Designing a nanobody against phosphoribosyl-ATP pyrophosphatase

The target is phosphoribosyl-ATP pyrophosphatase from Alkalilimnicola ehrlichii, an enzyme of histidine biosynthesis. The site is mostly helical, with one short loop, and mixes nonpolar and charged side chains.

Target sequence: MSEQRDILKALAEVLEERRQADPATSYVAKLHHKGLDAILKKVGEEATEAVVAAKGGDRSQVIYETADLWFHSLIMLSACDAGPDDVLAELERRFGLSGIDEKAARNGQ

Starting nanobody: QVQLQESGGGLVQAGGSLRLSCAASGSDVAVAAMTWYRQAPGKQREWVATMDFKGRTEYASSVEGRFTLSRDNAKNTVYLQMNSLKPEDTAVYYCNLRDHRGSYWGQGTQVTVSS

In silico complex, binder last:
Amino acid sequence: MSEQRDILKALAEVLEERRQADPATSYVAKLHHKGLDAILKKVGEEATEAVVAAKGGDRSQVIYETADLWFHSLIMLSACDAGPDDVLAELERRFGLSGIDEKAARNGQ
Amino acid sequence: QVQLQESGGGLVQAGGSLRLSCAASGSDVAVAAMTWYRQAPGKQREWVATMDFKGRTEYASSVEGRFTLSRDNAKNTVYLQMNSLKPEDTAVYYCNLRDHRGSYWGQGTQVTVSS
């Protein structure tokens, strides 16, 4: 079990819980209260900041801005009733080894 | 705009207890790393304890077993329960919040432990 991959799952779970918090005190609840367009605006803004950071060549700033982009992307997924596991499952379906020709080839011998 | 308001400091006799509070606005303590630091006169600021967003805690060796972090998500507040206080715990205690945007500091609260 990888501690680093666990952070995305753990963060998504907390972000899902905080949807129901008081918008007056919770940033996450406030974004959900404002609605999908506000969330999408944040995702676009953070994507731009990541691009600017990468153009500037500062490794630490690239990591920093990309983390903020990922954070808001998790909020977007939550607003769409999805989570990081859904995205990872899609990537696994595209590029993973599970349930592919190797298993079928072994059985067809 | 993230704001942090520390409270609960004061004068206490050695062996006594205090509970510090850090109330946050503009950021969600449940989705942040919350850290207490302290600074004694003439010394560098010293890390005391951290709670991550999952609620896992770490403590400086000088306070482990005596200090306990907790939080109340409904009040958006983090607490530092300080037991078995010693004169060397005398300092201004600062709350720090780190969220997706950055790191933010409170004004500090004075803790004075008399012998």

Nothing here is measured in a laboratory: the structures and the effect of every replacement are computed. Residues are numbered sequentially along each chain, not by an antibody scheme. Every replacement is in the binder, and each variant is made from, and compared with, the best design so far.

Problem. Binder His100, in CDR3, rests against target Tyr27, Asp68, Phe71 and His72. Is predicted binding preserved, improved or reduced following His100→Lys?

Solution. Reduced, and the variant has no reliable pose. Although target Asp68 offers an opposite charge, a flexible, charged lysine probably suits this largely aromatic patch poorly.

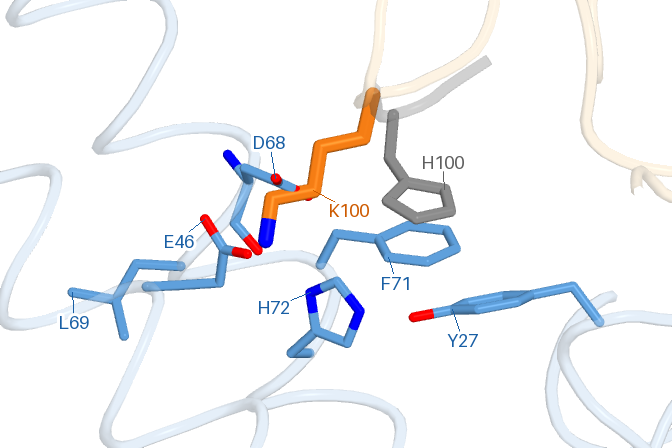
His100→Lys laid onto the earlier pose, with the old side chain gray, the new one orange and target residues, including Tyr27, Asp68 and Phe71, blue. Here and below, any dashes link polar atoms that lie close in one sampled model; the description keeps to bonds found in a majority of the models.

Problem. Binder Phe53, in CDR2, lies on target Ile7, Ala10 and Leu11. Is Phe53→Lys expected to increase affinity?

Solution. No; a decrease is expected, and the binder cannot be placed with confidence. This nonpolar helix face likely needs hydrophobic cover and offers little to a charge.

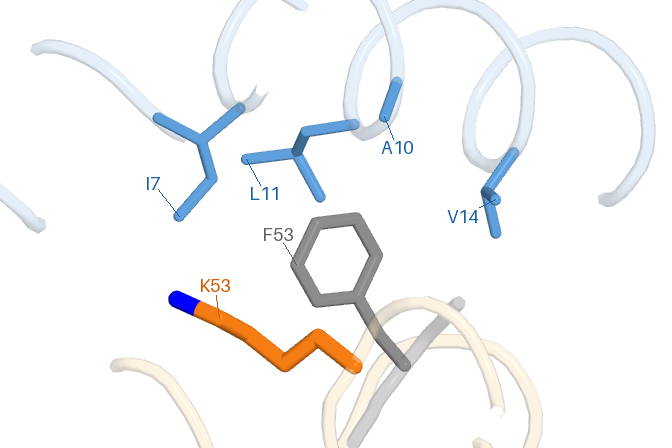
Phe53→Lys laid onto the earlier pose, beside target Ile7, Ala10, Leu11 and Val14.

Problem. Binder Ser27, in CDR1, only grazes target Thr25. What verdict would you give Ser27→Gln?

Solution. Neutral; predicted binding is about flat. Glutamine brushes target Thr25, Tyr27 and Phe71. Binder Asp28 gains backbone hydrogen bonds to the target, while binder Val31 and His100 lose some packing, so the changes may cancel.

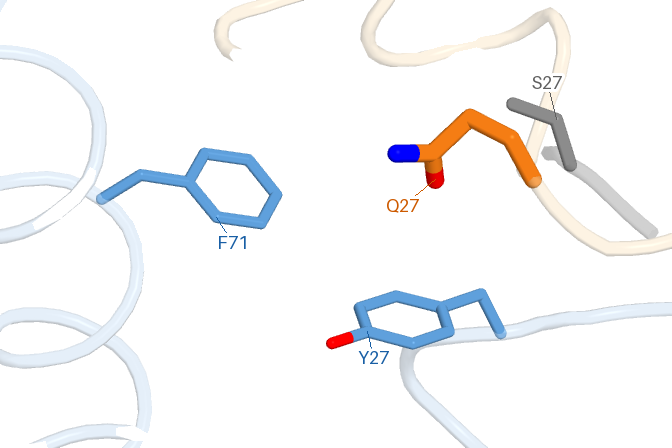
Ser27→Gln with target Tyr27 and Phe71.

Problem. Binder Ala30, in CDR1, touches target Arg18. May I ask whether Ala30→Val is bad news for binding?

Solution. No, it is predicted to be neither good nor bad. Valine also reaches target Val14, and the binder gains contacts at target Thr25, but binder Val31 leaves target Leu15. Extra nonpolar bulk alone seems to bring little.

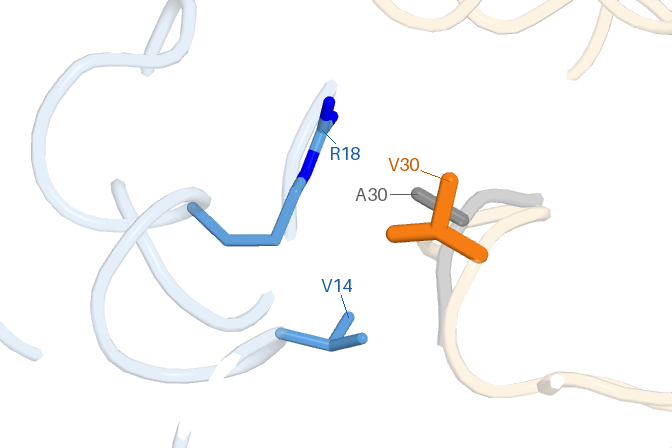
Ala30→Val with target Val14 and Arg18.

Problem. Binder Phe53 still covers target Ile7, Ala10 and Leu11. Does the Phe53→Ala variant hold the target more tightly?

Solution. Seemingly not; its predicted grip loosens, and no dependable pose emerges. Alanine adds no charge, so losing the large nonpolar ring probably explains much of both results at this position.

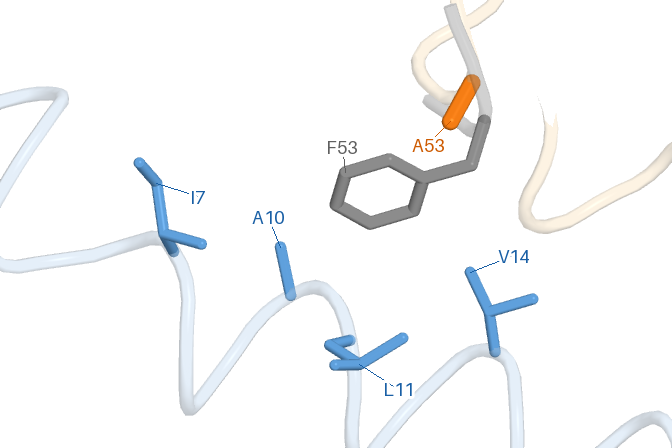
Phe53→Ala with target Ile7, Ala10, Leu11 and Val14.

Problem. Binder Lys54, in CDR2, leans on target Ala10. Is the binder improved by Lys54→Arg?

Solution. It appears so in the prediction, and Arg54 is carried forward. Arginine touches target Ile7 as well as Ala10. It keeps the positive charge, and its longer, flat-ended side chain may cover more of the helix.

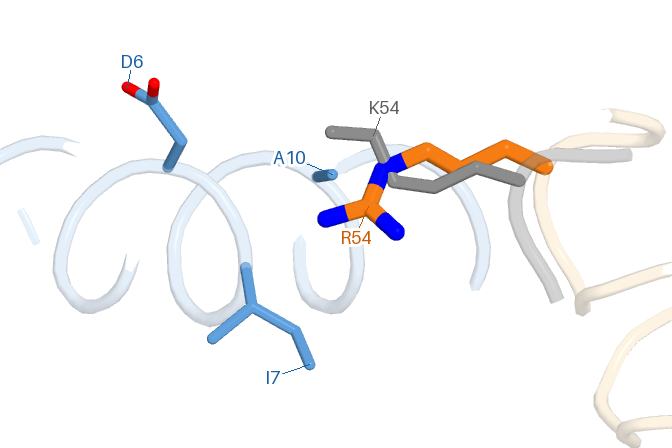
Lys54→Arg with target Asp6, Ile7 and Ala10.

Problem. Binder Ala30 sits against target Arg18. Is predicted binding preserved, improved or reduced following Ala30→Pro?

Solution. Greatly improved, and Pro30 joins Arg54 in the best design so far. Proline touches the same arginine. Binder Ser25 now meets target Thr25, and binder Gly26 and Ser27 form backbone-to-backbone hydrogen bonds with it, while binder Phe53 loses a contact with target Val14. Valine brought some of these gains without benefit, so proline's advantage may lie in stiffening CDR1 in a shape that fits.

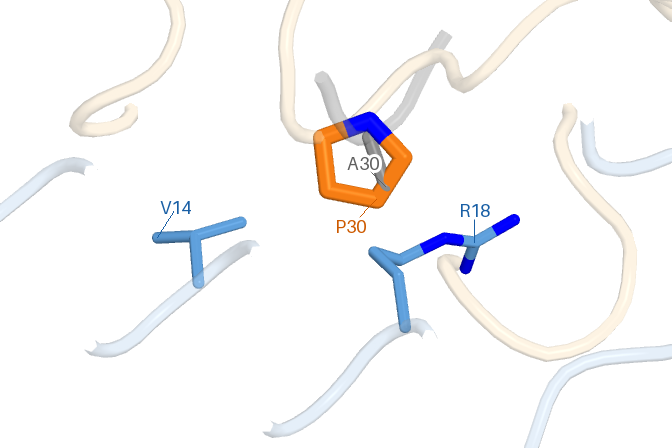
Ala30→Pro with target Val14 and Arg18.

Problem. Binder Asp28, in CDR1, forms a salt bridge with target Arg18 and hydrogen bonds with target Ser26 and the backbone of Tyr27 and Val28, packing against all four. Is Asp28→Glu expected to increase affinity?

Solution. No; a large decrease is expected. Glutamate keeps the salt bridge and those hydrogen bonds, but the pose shifts and binder residues 25 to 27 lose their hold on target Thr25. One extra methylene apparently pushes the loops out of register.

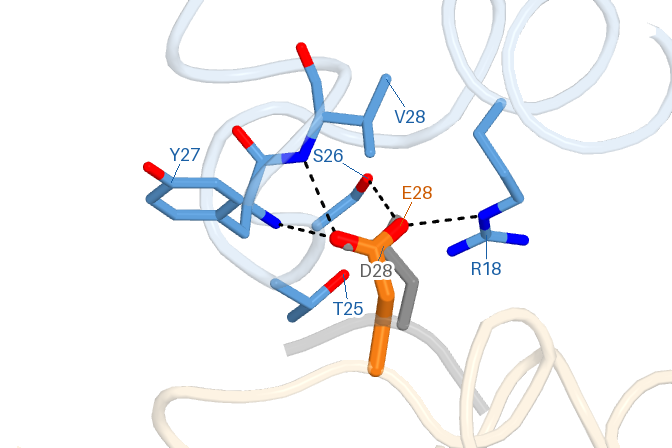
Asp28→Glu with target Arg18, Thr25, Ser26, Tyr27 and Val28.

Problem. Binder Asp28 pairs with target Arg18 and the nearby backbone. What verdict would you give Asp28→Arg?

Solution. Strongly unfavourable; predicted binding falls steeply, leaving no credible pose. A long, positive hydrogen-bond donor replaces a short, negative acceptor, and probably both crowds the site and repels target Arg18.

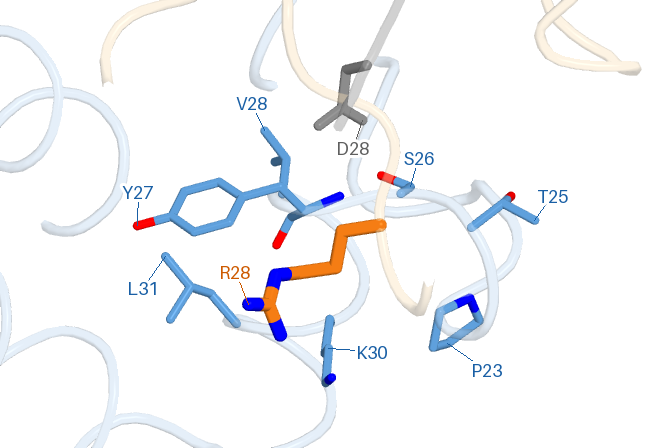
Asp28→Arg laid onto the earlier pose, near target Thr25, Ser26, Tyr27 and Val28.

Problem. Binder Val31, in CDR1, contacts target Leu15 and Phe71. Would Val31→Leu be bad news for binding?

Solution. No, it is predicted to be good news, and Leu31 is kept alongside Pro30 and Arg54. Leucine lies on target Val14 and Leu15, giving up Phe71. Its longer reach likely fits this hydrophobic stretch of helix more snugly.

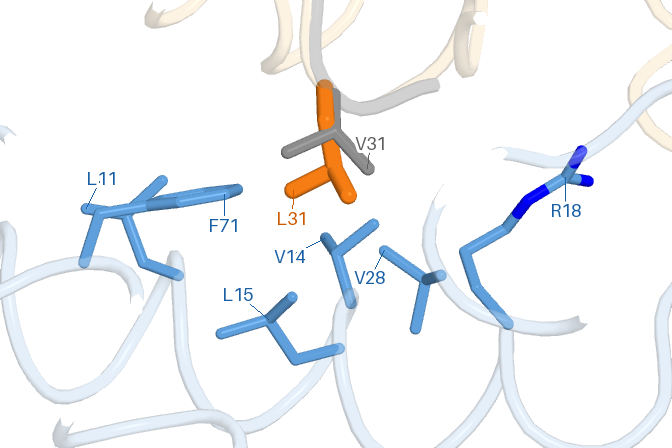
Val31→Leu with target Val14, Leu15 and Phe71.

Problem. Binder Ser27 now bonds to target Thr25, backbone to backbone. Does the Ser27→Ala variant hold on more tightly?

Solution. Seemingly not; its predicted grip stays similar. The bond survives, and binder His100 adds a backbone hydrogen bond to target Tyr64. The serine hydroxyl appears dispensable.

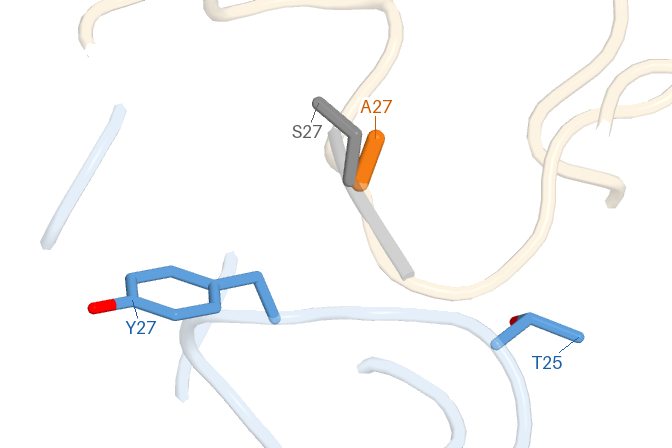
Ser27→Ala with target Thr25 and Tyr27.

Problem. In the best design so far, binder His100 touches target Tyr27 and Phe71. Is the binder improved by His100→Val?

Solution. It appears not; predicted binding hardly changes. Valine contacts target Asp68 and Phe71, and binder Leu31 also reaches Phe71. A ring seems unnecessary at position 100.

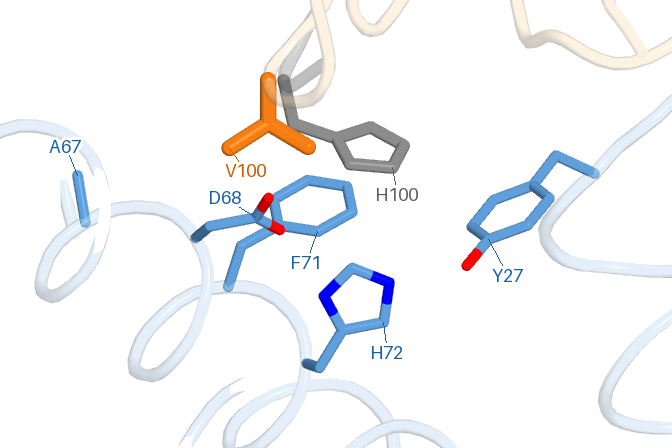
His100→Val with target Tyr27, Asp68 and Phe71.

Problem. Binder Leu31 rests on target Val14 and Leu15. Is predicted binding preserved, improved or reduced following Leu31→Ile?

Solution. Sharply reduced. Isoleucine keeps target Val14 but trades Leu15 for Phe71. Like valine, it branches next to the backbone, which may fit less well, though the contacts do not explain so large a drop.

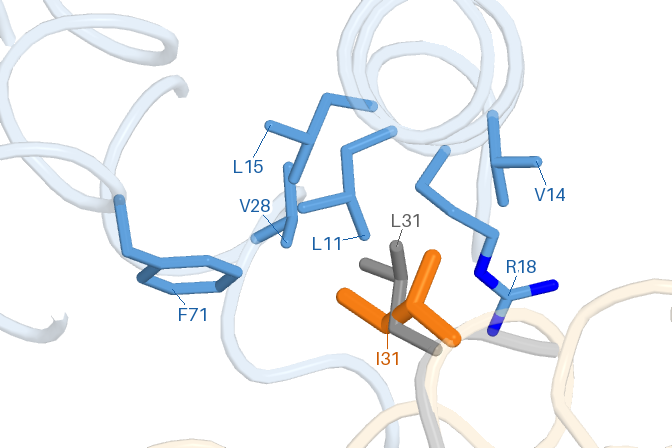
Leu31→Ile with target Val14, Leu15 and Phe71.

Problem. Binder His100 lies against target Tyr27 and Phe71. Is His100→Trp expected to increase affinity?

Solution. No; essentially no change is expected. Tryptophan keeps both contacts and adds target His72, while binder Leu31 picks up target Phe71. There seems to be room for a large ring, but no reward.

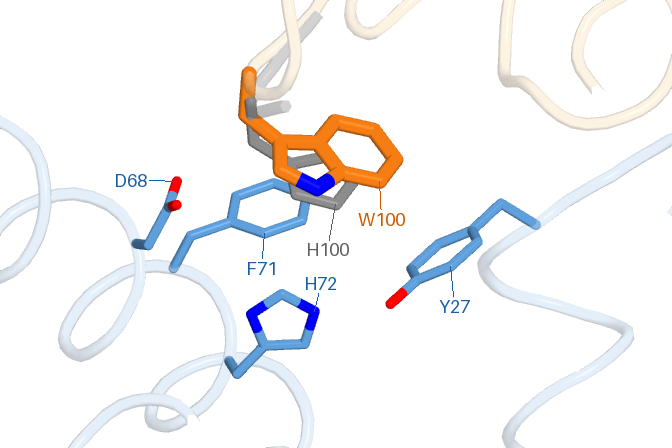
His100→Trp with target Tyr27, Phe71 and His72.

Problem. Binder Ser27 holds target Thr25 through its backbone. What verdict would you give Ser27→Thr?

Solution. Neutral; computed binding stays level. The backbone bond remains, presumably indifferent to the side chain. Binder Arg101 leaves target Tyr27 for salt bridges with target Glu65 and Asp68, to no net advantage.

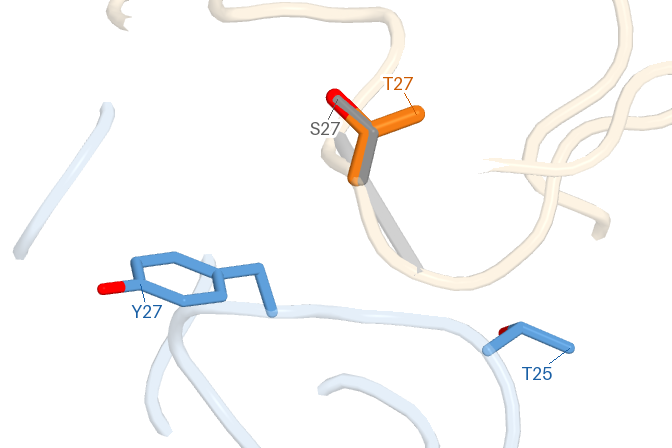
Ser27→Thr with target Thr25 and Tyr27.

Problem. Binder Leu31 packs against target Val14 and Leu15. May I ask whether Leu31→Phe is bad news for binding?

Solution. Yes, the prediction is very bad news. Phenylalanine touches target Leu11, Val14, Leu15, Arg18, Val28 and Phe71, and binder His100 gains a backbone hydrogen bond to target Tyr64. The wider contact may reflect crowding by a rigid ring rather than a good fit.

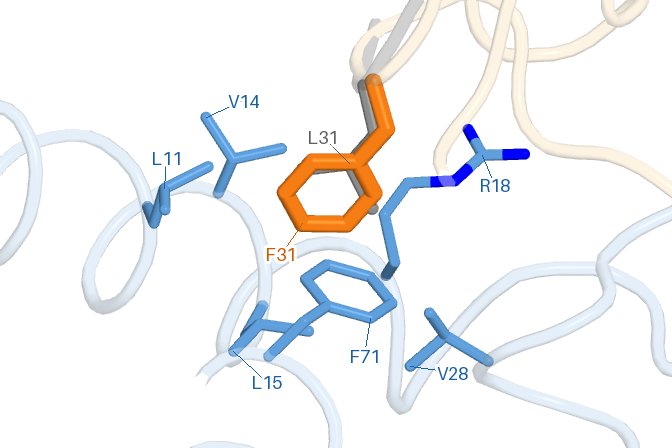
Leu31→Phe with target Leu11, Val14, Leu15, Arg18, Val28 and Phe71.

Problem. Binder Asp28 links target Arg18 with target Ser26, Tyr27 and Val28. Does the Asp28→Gly variant hold on more tightly?

Solution. Seemingly not; its predicted grip loosens greatly, and its placement becomes uncertain. Glycine cannot supply the salt bridge or the side-chain hydrogen bonds, and may also make CDR1 floppier.

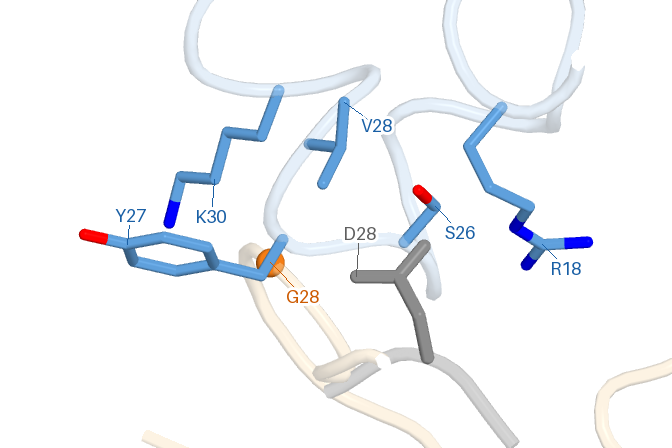
Asp28→Gly laid onto the earlier pose, near target Arg18, Ser26, Tyr27 and Val28.

Problem. Binder His100 meets the rings of target Tyr27 and Phe71. Is the binder improved by His100→Phe?

Solution. It appears not; the prediction is much the same. Phenylalanine retains both contacts and adds target His72. As with valine and tryptophan, an uncharged side chain that packs here seems sufficient.

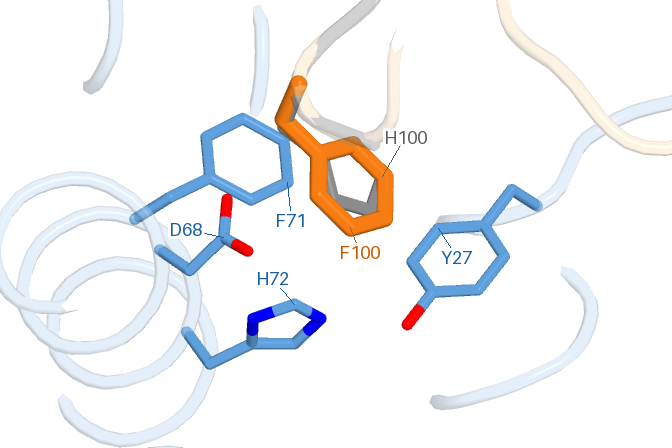
His100→Phe with target Tyr27, Phe71 and His72.

Problem. Binder Arg56, in CDR2, forms a salt bridge with target Glu3. Is predicted binding preserved, improved or reduced following Arg56→His?

Solution. Preserved, although histidine makes no lasting contact with the target. The bridge probably adds little, perhaps because binder Arg54 also pairs with target Glu3 in the best design so far.

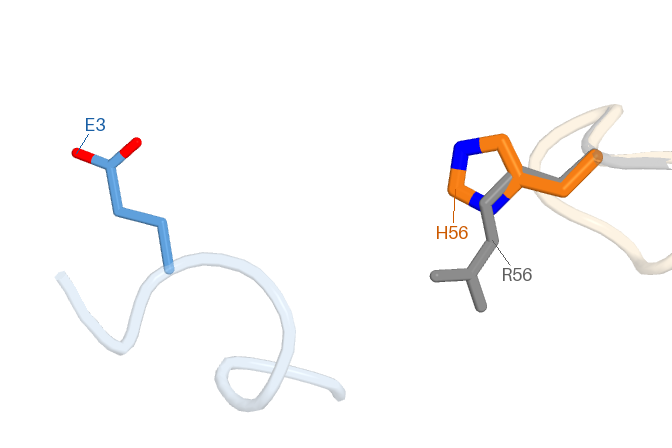
Arg56→His with target Glu3.

The best design overall carries Ala30→Pro + Val31→Leu + Lys54→Arg. Its interface is modelled with confidence, and it is predicted to bind far better than the starting nanobody.

Final sequence: QVQLQESGGGLVQAGGSLRLSCAASGSDVPLAAMTWYRQAPGKQREWVATMDFRGRTEYASSVEGRFTLSRDNAKNTVYLQMNSLKPEDTAVYYCNLRDHRGSYWGQGTQVTVSS

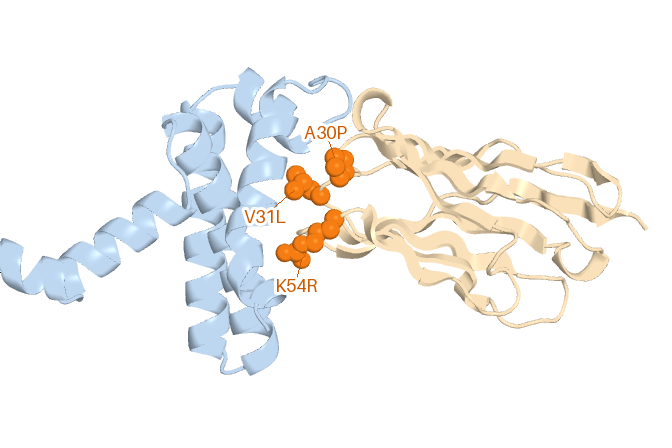
The final complex, with the target pale blue, the binder pale orange and the side chains that differ from the start as orange spheres.

The predictions favour a binder anchored by CDR1 and CDR2. At binder position 28 they favour aspartate, whose short acidic side chain joins target Arg18 to the backbone of target Tyr27 and Val28. They favour proline at 30, against target Val14 and Arg18, with the preceding binder backbone bonded to target Thr25, and leucine at 31, on target Val14 and Leu15. In CDR2 they favour a large hydrophobe, here phenylalanine, at 53 over target Ile7, Ala10 and Leu11, and arginine at 54 near target Glu3.

Binder positions 27 and 56 tolerate the replacements tried, and position 100 accepts uncharged side chains of varied size. The predictions advise against lengthening, removing or reversing the acid at 28, against isoleucine or phenylalanine at 31, against alanine or lysine at 53, and against lysine at 100, though that was tried only in the starting design. On this surface they favour a close fit over additional contacts.